Fitting a minibinder to a PAS domain

How does a small protein cover a surface that is both oily and charged? This site on a PAS domain-containing protein from Rhodobacterales sets leucine, isoleucine and proline among arginines and acidic residues. Nonpolar groups gain from being buried, while charged groups pay for any water they lose.

The target sequence is: MSQESTVVDLEAHRKALIPTGKDALLAYWNEIGGALDVPGRDAIDPARISGLLGEIVLIERIAPRQAKIRLAGQAIGNAVGIEPRGMPMTSLISTASRGALEDAMEALFDRPSMVELELAGPKTPFRRRMHGELLLLPLRDREDQITRAICYASLPERRTKAPLRFDIMDTRLRRLKARVAAPVQTNTPIFEDAERARDVLRRRQSFRIVDPV

The 65-residue starting binder is: SDEEDRRFAEEAKREVEESLPEEDREIFREFWESLLGQYGPFAMALMGPREALEVFRRHLEESRR

Co-folded model of the target and the binder:
Amino acid sequence: MSQESTVVDLEAHRKALIPTGKDALLAYWNEIGGALDVPGRDAIDPARISGLLGEIVLIERIAPRQAKIRLAGQAIGNAVGIEPRGMPMTSLISTASRGALEDAMEALFDRPSMVELELAGPKTPFRRRMHGELLLLPLRDREDQITRAICYASLPERRTKAPLRFDIMDTRLRRLKARVAAPVQTNTPIFEDAERARDVLRRRQSFRIVDPV
Amino acid sequence: SDEEDRRFAEEAKREVEESLPEEDREIFREFWESLLGQYGPFAMALMGPREALEVFRRHLEESRR
């Protein structure tokens, strides 16, 4: 019995190939947040994005227009050549582009927005500029405030020992719908507020000796 | 670095563990170590605590069957 042709299967397999990189992170972020809201940092499941982990960066807002790197996959480390955790996002960006980065940080967290940055490496004689990109997707913290972001980073490796600093060549923003967050009351539960509040009281009050459950 | 990722993962683990009843904590520690072995320290540092808890609750429900 002769073998069947695979021509139709080739087209179907190419269309069914799961995208990697930027599109895969965006699809995952939309899935966990739904169409109308910004997902929580606490909902991230790295198994769902395991093929992207080298390109993932987690950032935290530290001032109205500034963020620092909390976690970074290998792509950021390869670009900077030193430990990126704790570095401000401005460390990746040329002095000339710092205003654009600050505008992007404000839009990311306050409007809120998805942010796409197109990056170019330093100008060098007789060489094409290296290209990079960032996709930044906002996340809520435990107090339901938008103070985190998960990012996809496609960055070139540095050609010398000097760390790369990028110019921002283009910024694209997409403003998001976001529910109005309730005022923060110093409650930081992983769970619903009522359950978290009971657990905190049990740990801090004398009735911790008696567990009602 | 790998060691820093492990430290952040341990902080996430502790946060979830403290939210659990005492009787579930040993089972949770074993569960977490299994995930850490499967996915590595960077992934576990990135793991959302709320998601970890929900996956653990499903694990417990399946164990009762």

All structures here are computed, and each replacement's effect is inferred from those predictions rather than measured. Each trial alters the template, meaning the best design so far.

What does Glu51Thr do in the binder's fourth helix? The predicted effect is strongly positive. Glutamate puts its negative charge near the target's Asp45. Threonine still touches Asp45, keeps the main-chain hydrogen bond with target Asp42, and adds a hydrogen bond to the backbone of target Ala43. Relief of repulsion and the new bond probably both help. Thr51 enters the template.

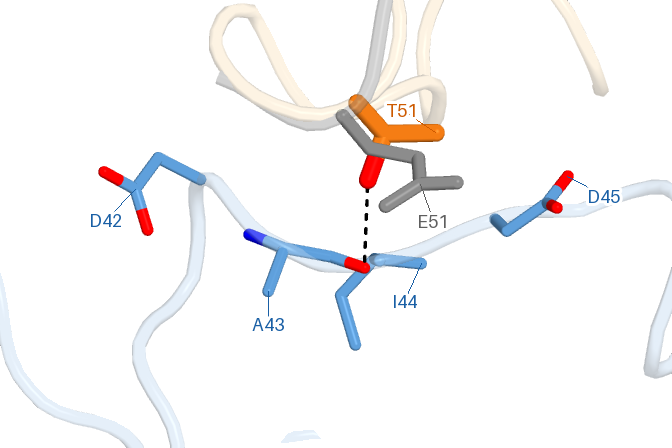
Glu51Thr, with the old side chain gray, the new one orange, and target Asp42, Ala43, Ile44 and Asp45 blue. The close-ups each come from a single predicted structure, whose polar contacts are dashed; the discussion ignores those that don't recur across predictions.

How does Ser1Lys fare at the binder's amino terminus? It ranks about the same. The residue's backbone still hydrogen-bonds to target Glu83 and now reaches Arg85 too, but a bond at a potentially mobile chain end may be worth little. Ser1 stays.

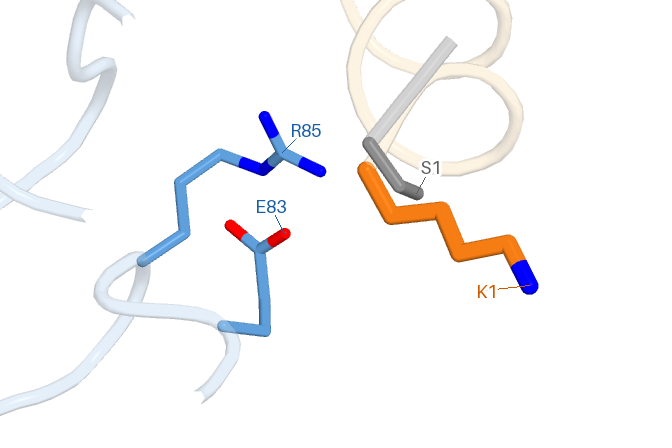
Ser1Lys beside target Glu83 and Arg85.

What about Ala12Ile, in the first helix? This design ranks higher. Alanine has no steady contact with the target, and isoleucine only grazes Arg41. Elsewhere, the backbone of binder Met47 gains a hydrogen bond to that arginine, so the benefit may be indirect. Ile12 is carried forward.

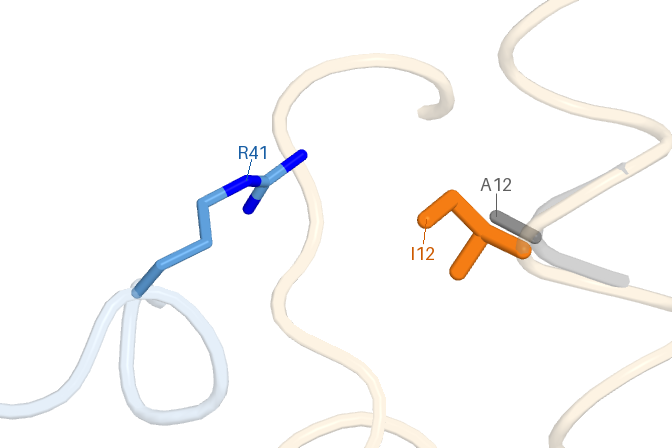
Ala12Ile near target Arg41, with the old binder laid onto the new pose.

Does Ala43Ile behave the same way in the binder's third helix? It ranks far lower. Alanine rests against target Pro46, whereas the isoleucine variant cannot be placed on the target with confidence. A branched side chain may crowd this spot, though there are no reliable new contacts to confirm that.

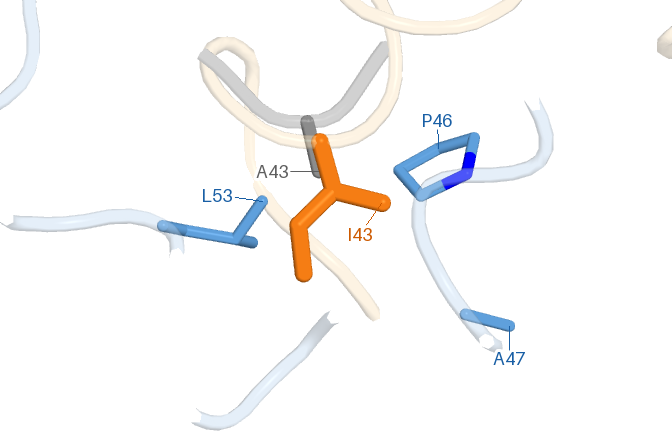
Ala43Ile laid onto the template's pose, with target Pro46, Ala47 and Leu53.

What happens with Ala43Ser instead? The predicted effect is negative. Serine still meets target Pro46, but the binder shifts position. A hydroxyl is plausibly a poorer partner for proline's nonpolar ring than alanine's methyl group is. The template keeps alanine.

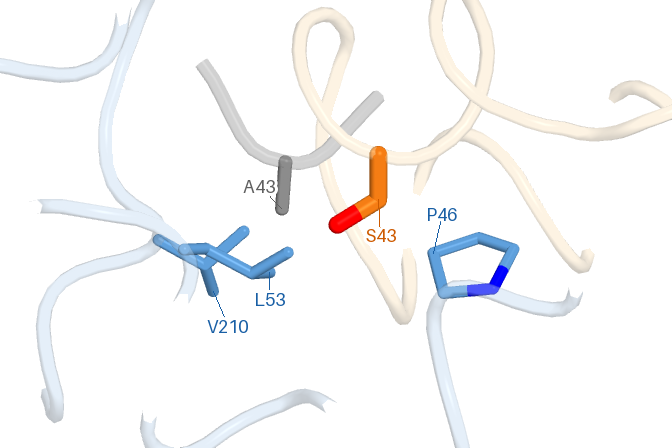
Ala43Ser with target Pro46, Leu53 and Val210.

How does the first helix take Phe8Leu? The replacement is predicted to be tolerated, with no clear gain. Phenylalanine lies against target Arg70, Leu71 and Arg85, and leucine keeps all but Arg85. The aromatic ring therefore seems dispensable, though the template is unchanged.

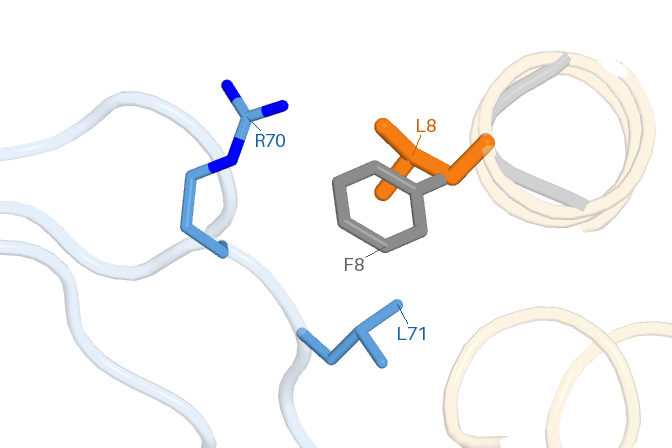
Phe8Leu by target Arg70 and Leu71, with the old binder laid onto the new pose.

What follows from Ala45Met in the third helix? The variant is predicted to bind far worse. The residue keeps its backbone hydrogen bond to target Arg41 and its contact with Leu71, but the binder moves, perhaps to accommodate the longer chain. Binder Glu15 loses its salt bridge with target Arg142, and binder Arg50 approaches that like charge. Binder Ala43 and Leu46 also part from target Pro46 and Ile56, respectively. Ala45 stays.

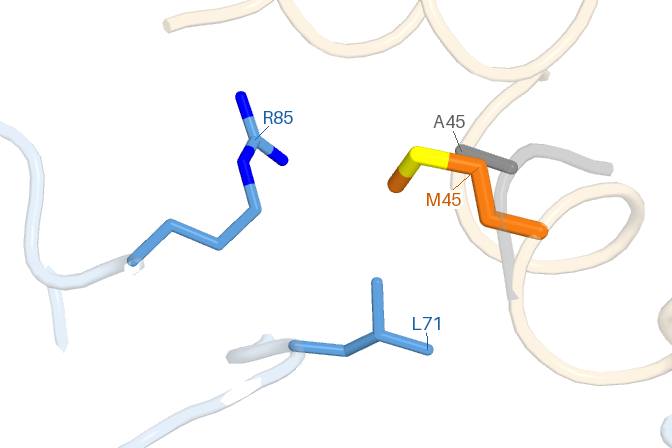
Ala45Met near target Leu71 and Arg85, with the old binder superimposed on the new pose.

What does Met47Trp do in the loop between the third and fourth helices? It is predicted to be very damaging. Methionine touches target Pro46 while its backbone bonds to Arg41. Tryptophan keeps Pro46 and hydrogen-bonds to Asp45, but gives up the Arg41 bond, suggesting that its bulky ring disturbs the loop's fit.

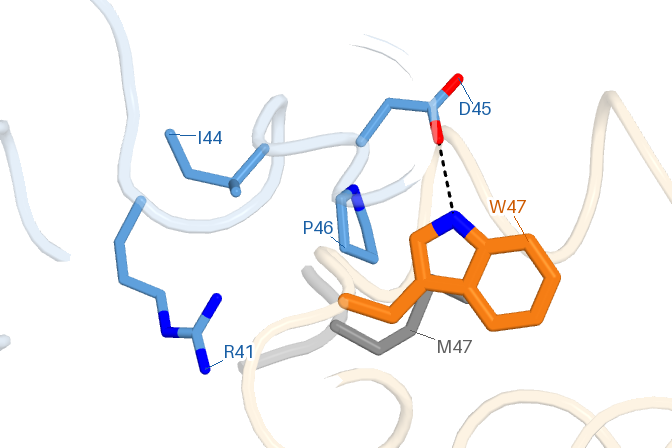
Met47Trp with target Arg41, Ile44, Asp45 and Pro46.

And Met47Leu, at the same position? It ranks lower than the template. Leucine preserves the contact with target Pro46, yet the backbone bond to Arg41 again disappears. Nonpolar character alone seems insufficient here, and Met47 remains.

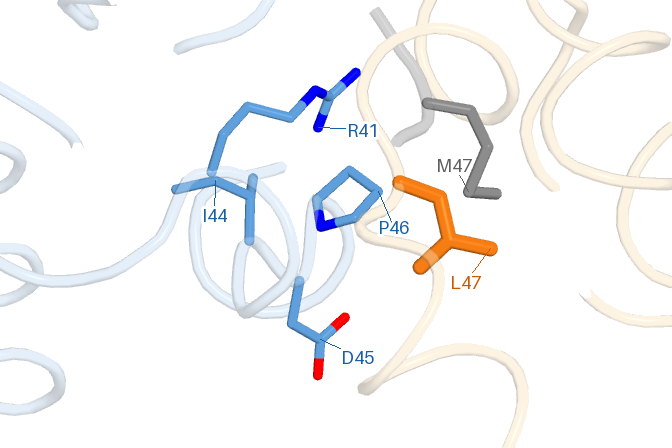
Met47Leu with target Arg41, Ile44, Asp45 and Pro46.

How does Arg50Lys compare in the fourth helix? Its predicted effect is neutral. Lysine lacks arginine's salt bridge with target Asp42 but still lies against that residue and shares a main-chain hydrogen bond with it. Those retained contacts may matter more than the ion pair. Arg50 stays.

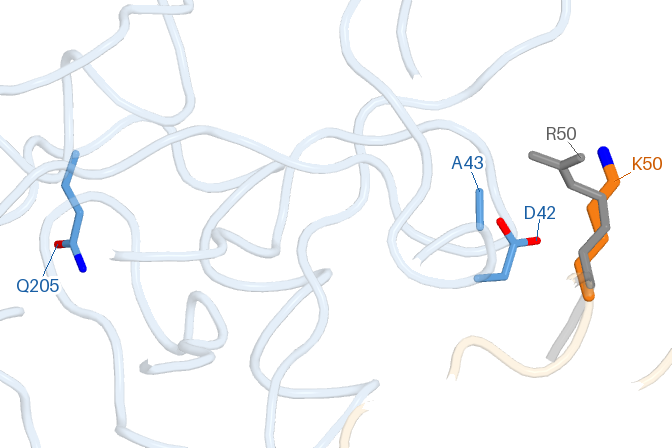
Arg50Lys near target Asp42, Ala43 and Gln205.

What comes of Phe8Asp, back in the first helix? It is predicted to be advantageous. Aspartate gives up the ring's packing, including that against target Leu71, and forms salt bridges with Arg70 and Arg85. Since leucine makes little difference here, the gain probably comes from complementary charge. Asp8 joins the template.

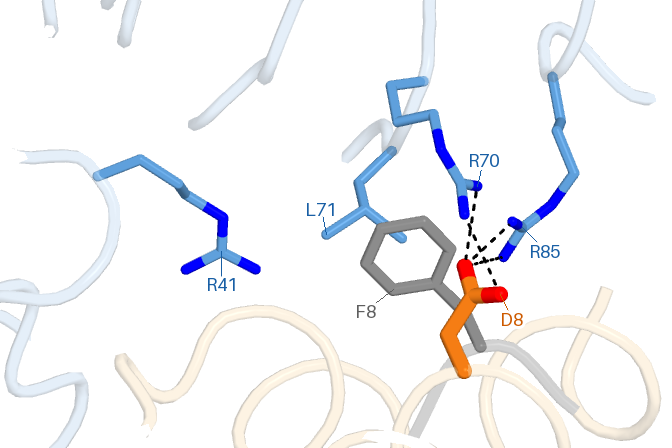
Phe8Asp among target Arg41, Arg70, Leu71 and Arg85.

How does this template respond to Ala43Met? The variant is predicted to bind worse. Methionine reaches beyond target Pro46 to Ala47 and Leu53, and binder Leu46 gains contact with Pro46. However, binder Tyr39 leaves target Ala47, and binder Phe42 leaves target Ile56. The longer side chain appears to win contacts at its neighbours' expense.

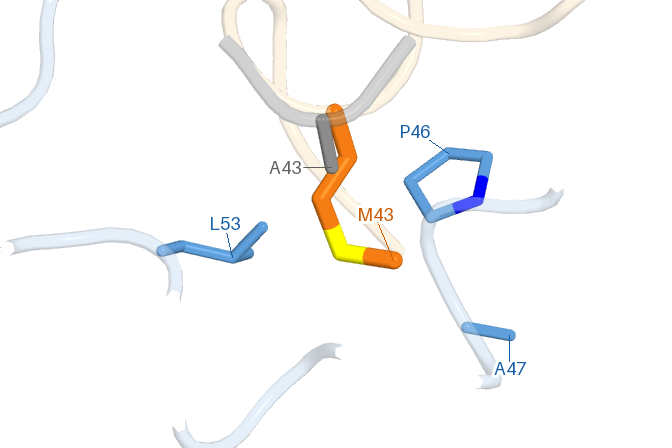
Ala43Met with target Pro46, Ala47 and Leu53.

What if the replacement is aromatic, as in Ala43Phe? This also ranks lower. The ring touches target Pro46 and Ala47, and binder Leu46 and Thr51 add contacts. Yet Tyr39 and Phe42 suffer the same losses as with methionine, and binder Met47 loses its bond to target Arg41. Alanine stays, apparently suited by being both small and nonpolar.

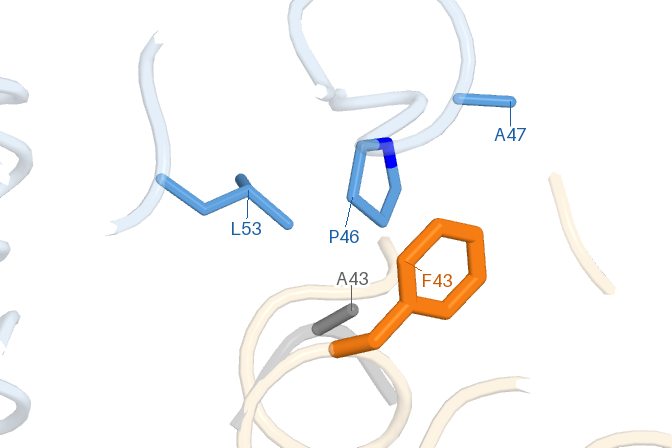
Ala43Phe with target Pro46, Ala47 and Leu53.

What does Thr51Leu do to the fourth helix's contribution? The predicted effect is strongly negative. Leucine touches target Asp45 but makes none of threonine's hydrogen bonds to Asp42 and Ala43. Nearby, binder Met47 and Gly48 lose their bonds to target Arg41 and Ile44, and binder Leu46 loses Ile56. Taken with the glutamate result, this suggests that threonine's small size and hydroxyl matter, beyond its lack of charge.

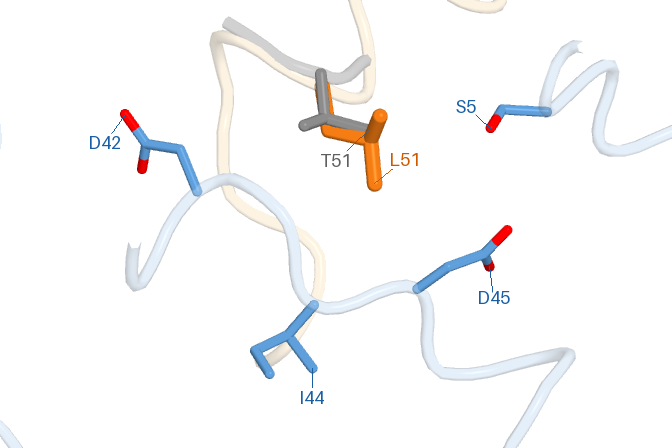
Thr51Leu by target Asp42, Ile44 and Asp45, with the old binder laid onto the new pose.

How does a swap of isomers, Leu46Ile, fare in the third helix? It ranks lower. Leucine nestles among target Ile44, Ile56 and Leu71. Isoleucine keeps Leu71 and the backbone bond to Arg41, but trades Ile44 and Ile56 for Pro46 and Leu58, while binder Phe42 also loses Ile56. With size unchanged, the position of the branch is the likely cause.

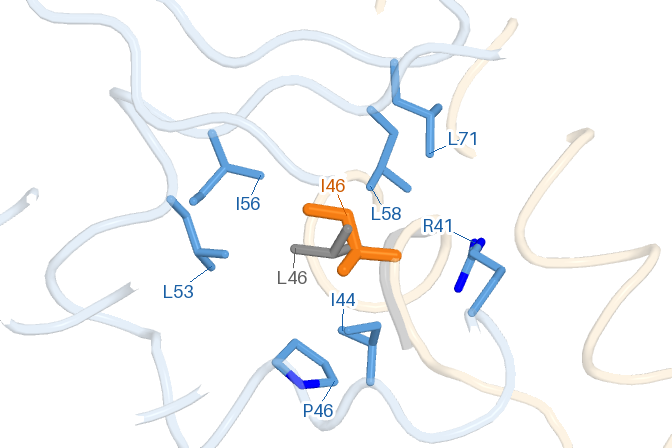
Leu46Ile among target Ile44, Pro46, Ile56, Leu58 and Leu71.

What about Met47Gln, which puts an amide in the loop? It is predicted to be damaging. Glutamine touches target Pro46 as methionine does but, like tryptophan and leucine, lacks the backbone bond to Arg41. Methionine's combination of flexibility and nonpolar character may seat the loop best.

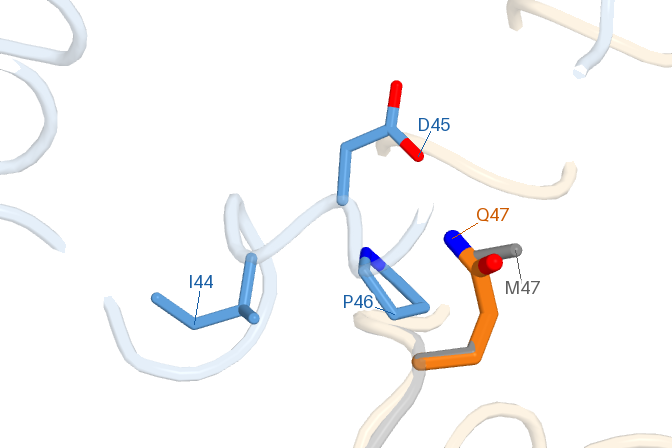
Met47Gln near target Ile44, Asp45 and Pro46, with the old binder superimposed on the new pose.

What happens next door with Gly48Tyr? The design ranks far lower. Glycine shares a main-chain hydrogen bond with target Ile44, whereas tyrosine loses it and leans on Arg41 and Asp42. The binder shifts and makes some new contacts, but its Asp8, Ala45 and Leu46 lose their links to target Arg70, Arg41 and Ile56, respectively. Having no side chain probably lets glycine turn and approach closely.

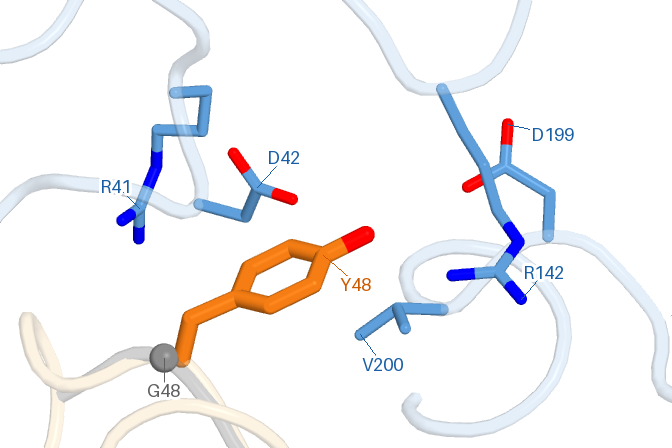
Gly48Tyr near target Arg41, Asp42 and Arg142, with the old binder laid onto the new pose.

The best design of the series combines Phe8Asp, Ala12Ile and Glu51Thr. It ranks far higher than the start, and its interface is predicted with confidence.

Its sequence is: SDEEDRRDAEEIKREVEESLPEEDREIFREFWESLLGQYGPFAMALMGPRTALEVFRRHLEESRR

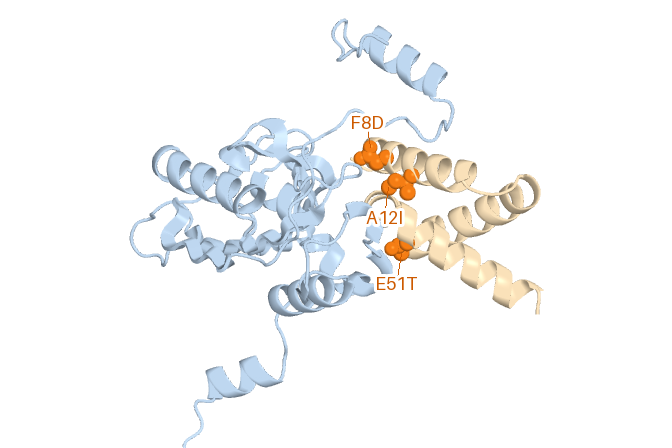
The final complex, with the target pale blue, the binder pale orange, and the side chains of Asp8, Ile12 and Thr51 as orange spheres.

So what does this target want from a binder? The predictions favor a closely fitted nonpolar centre. Binder Phe42, never varied here, covers target Leu53, Ile56 and Leu71, while Leu46 fills the space beside it. Around them, the preferred binder residues are small alanines at 43 and 45, flexible methionine at 47 and glycine at 48, which appear to let the main chain hydrogen-bond along the target from Arg41 to Ile44. Threonine at 51 extends that network without bringing a negative charge to target Asp45.

On the binder's first helix, the predictions favor aspartate at 8, facing target Arg70 and Arg85, and isoleucine at 12. Binder Glu4, Asp5 and Glu15 also pair with target arginines. Positions 1 and 50 tolerate lysine. The changes to avoid, as modelled, are added bulk at 43, 45, 47 or 48, polar substitutes at 43 or 47, altered branching at 46 or 47, and glutamate or leucine at 51.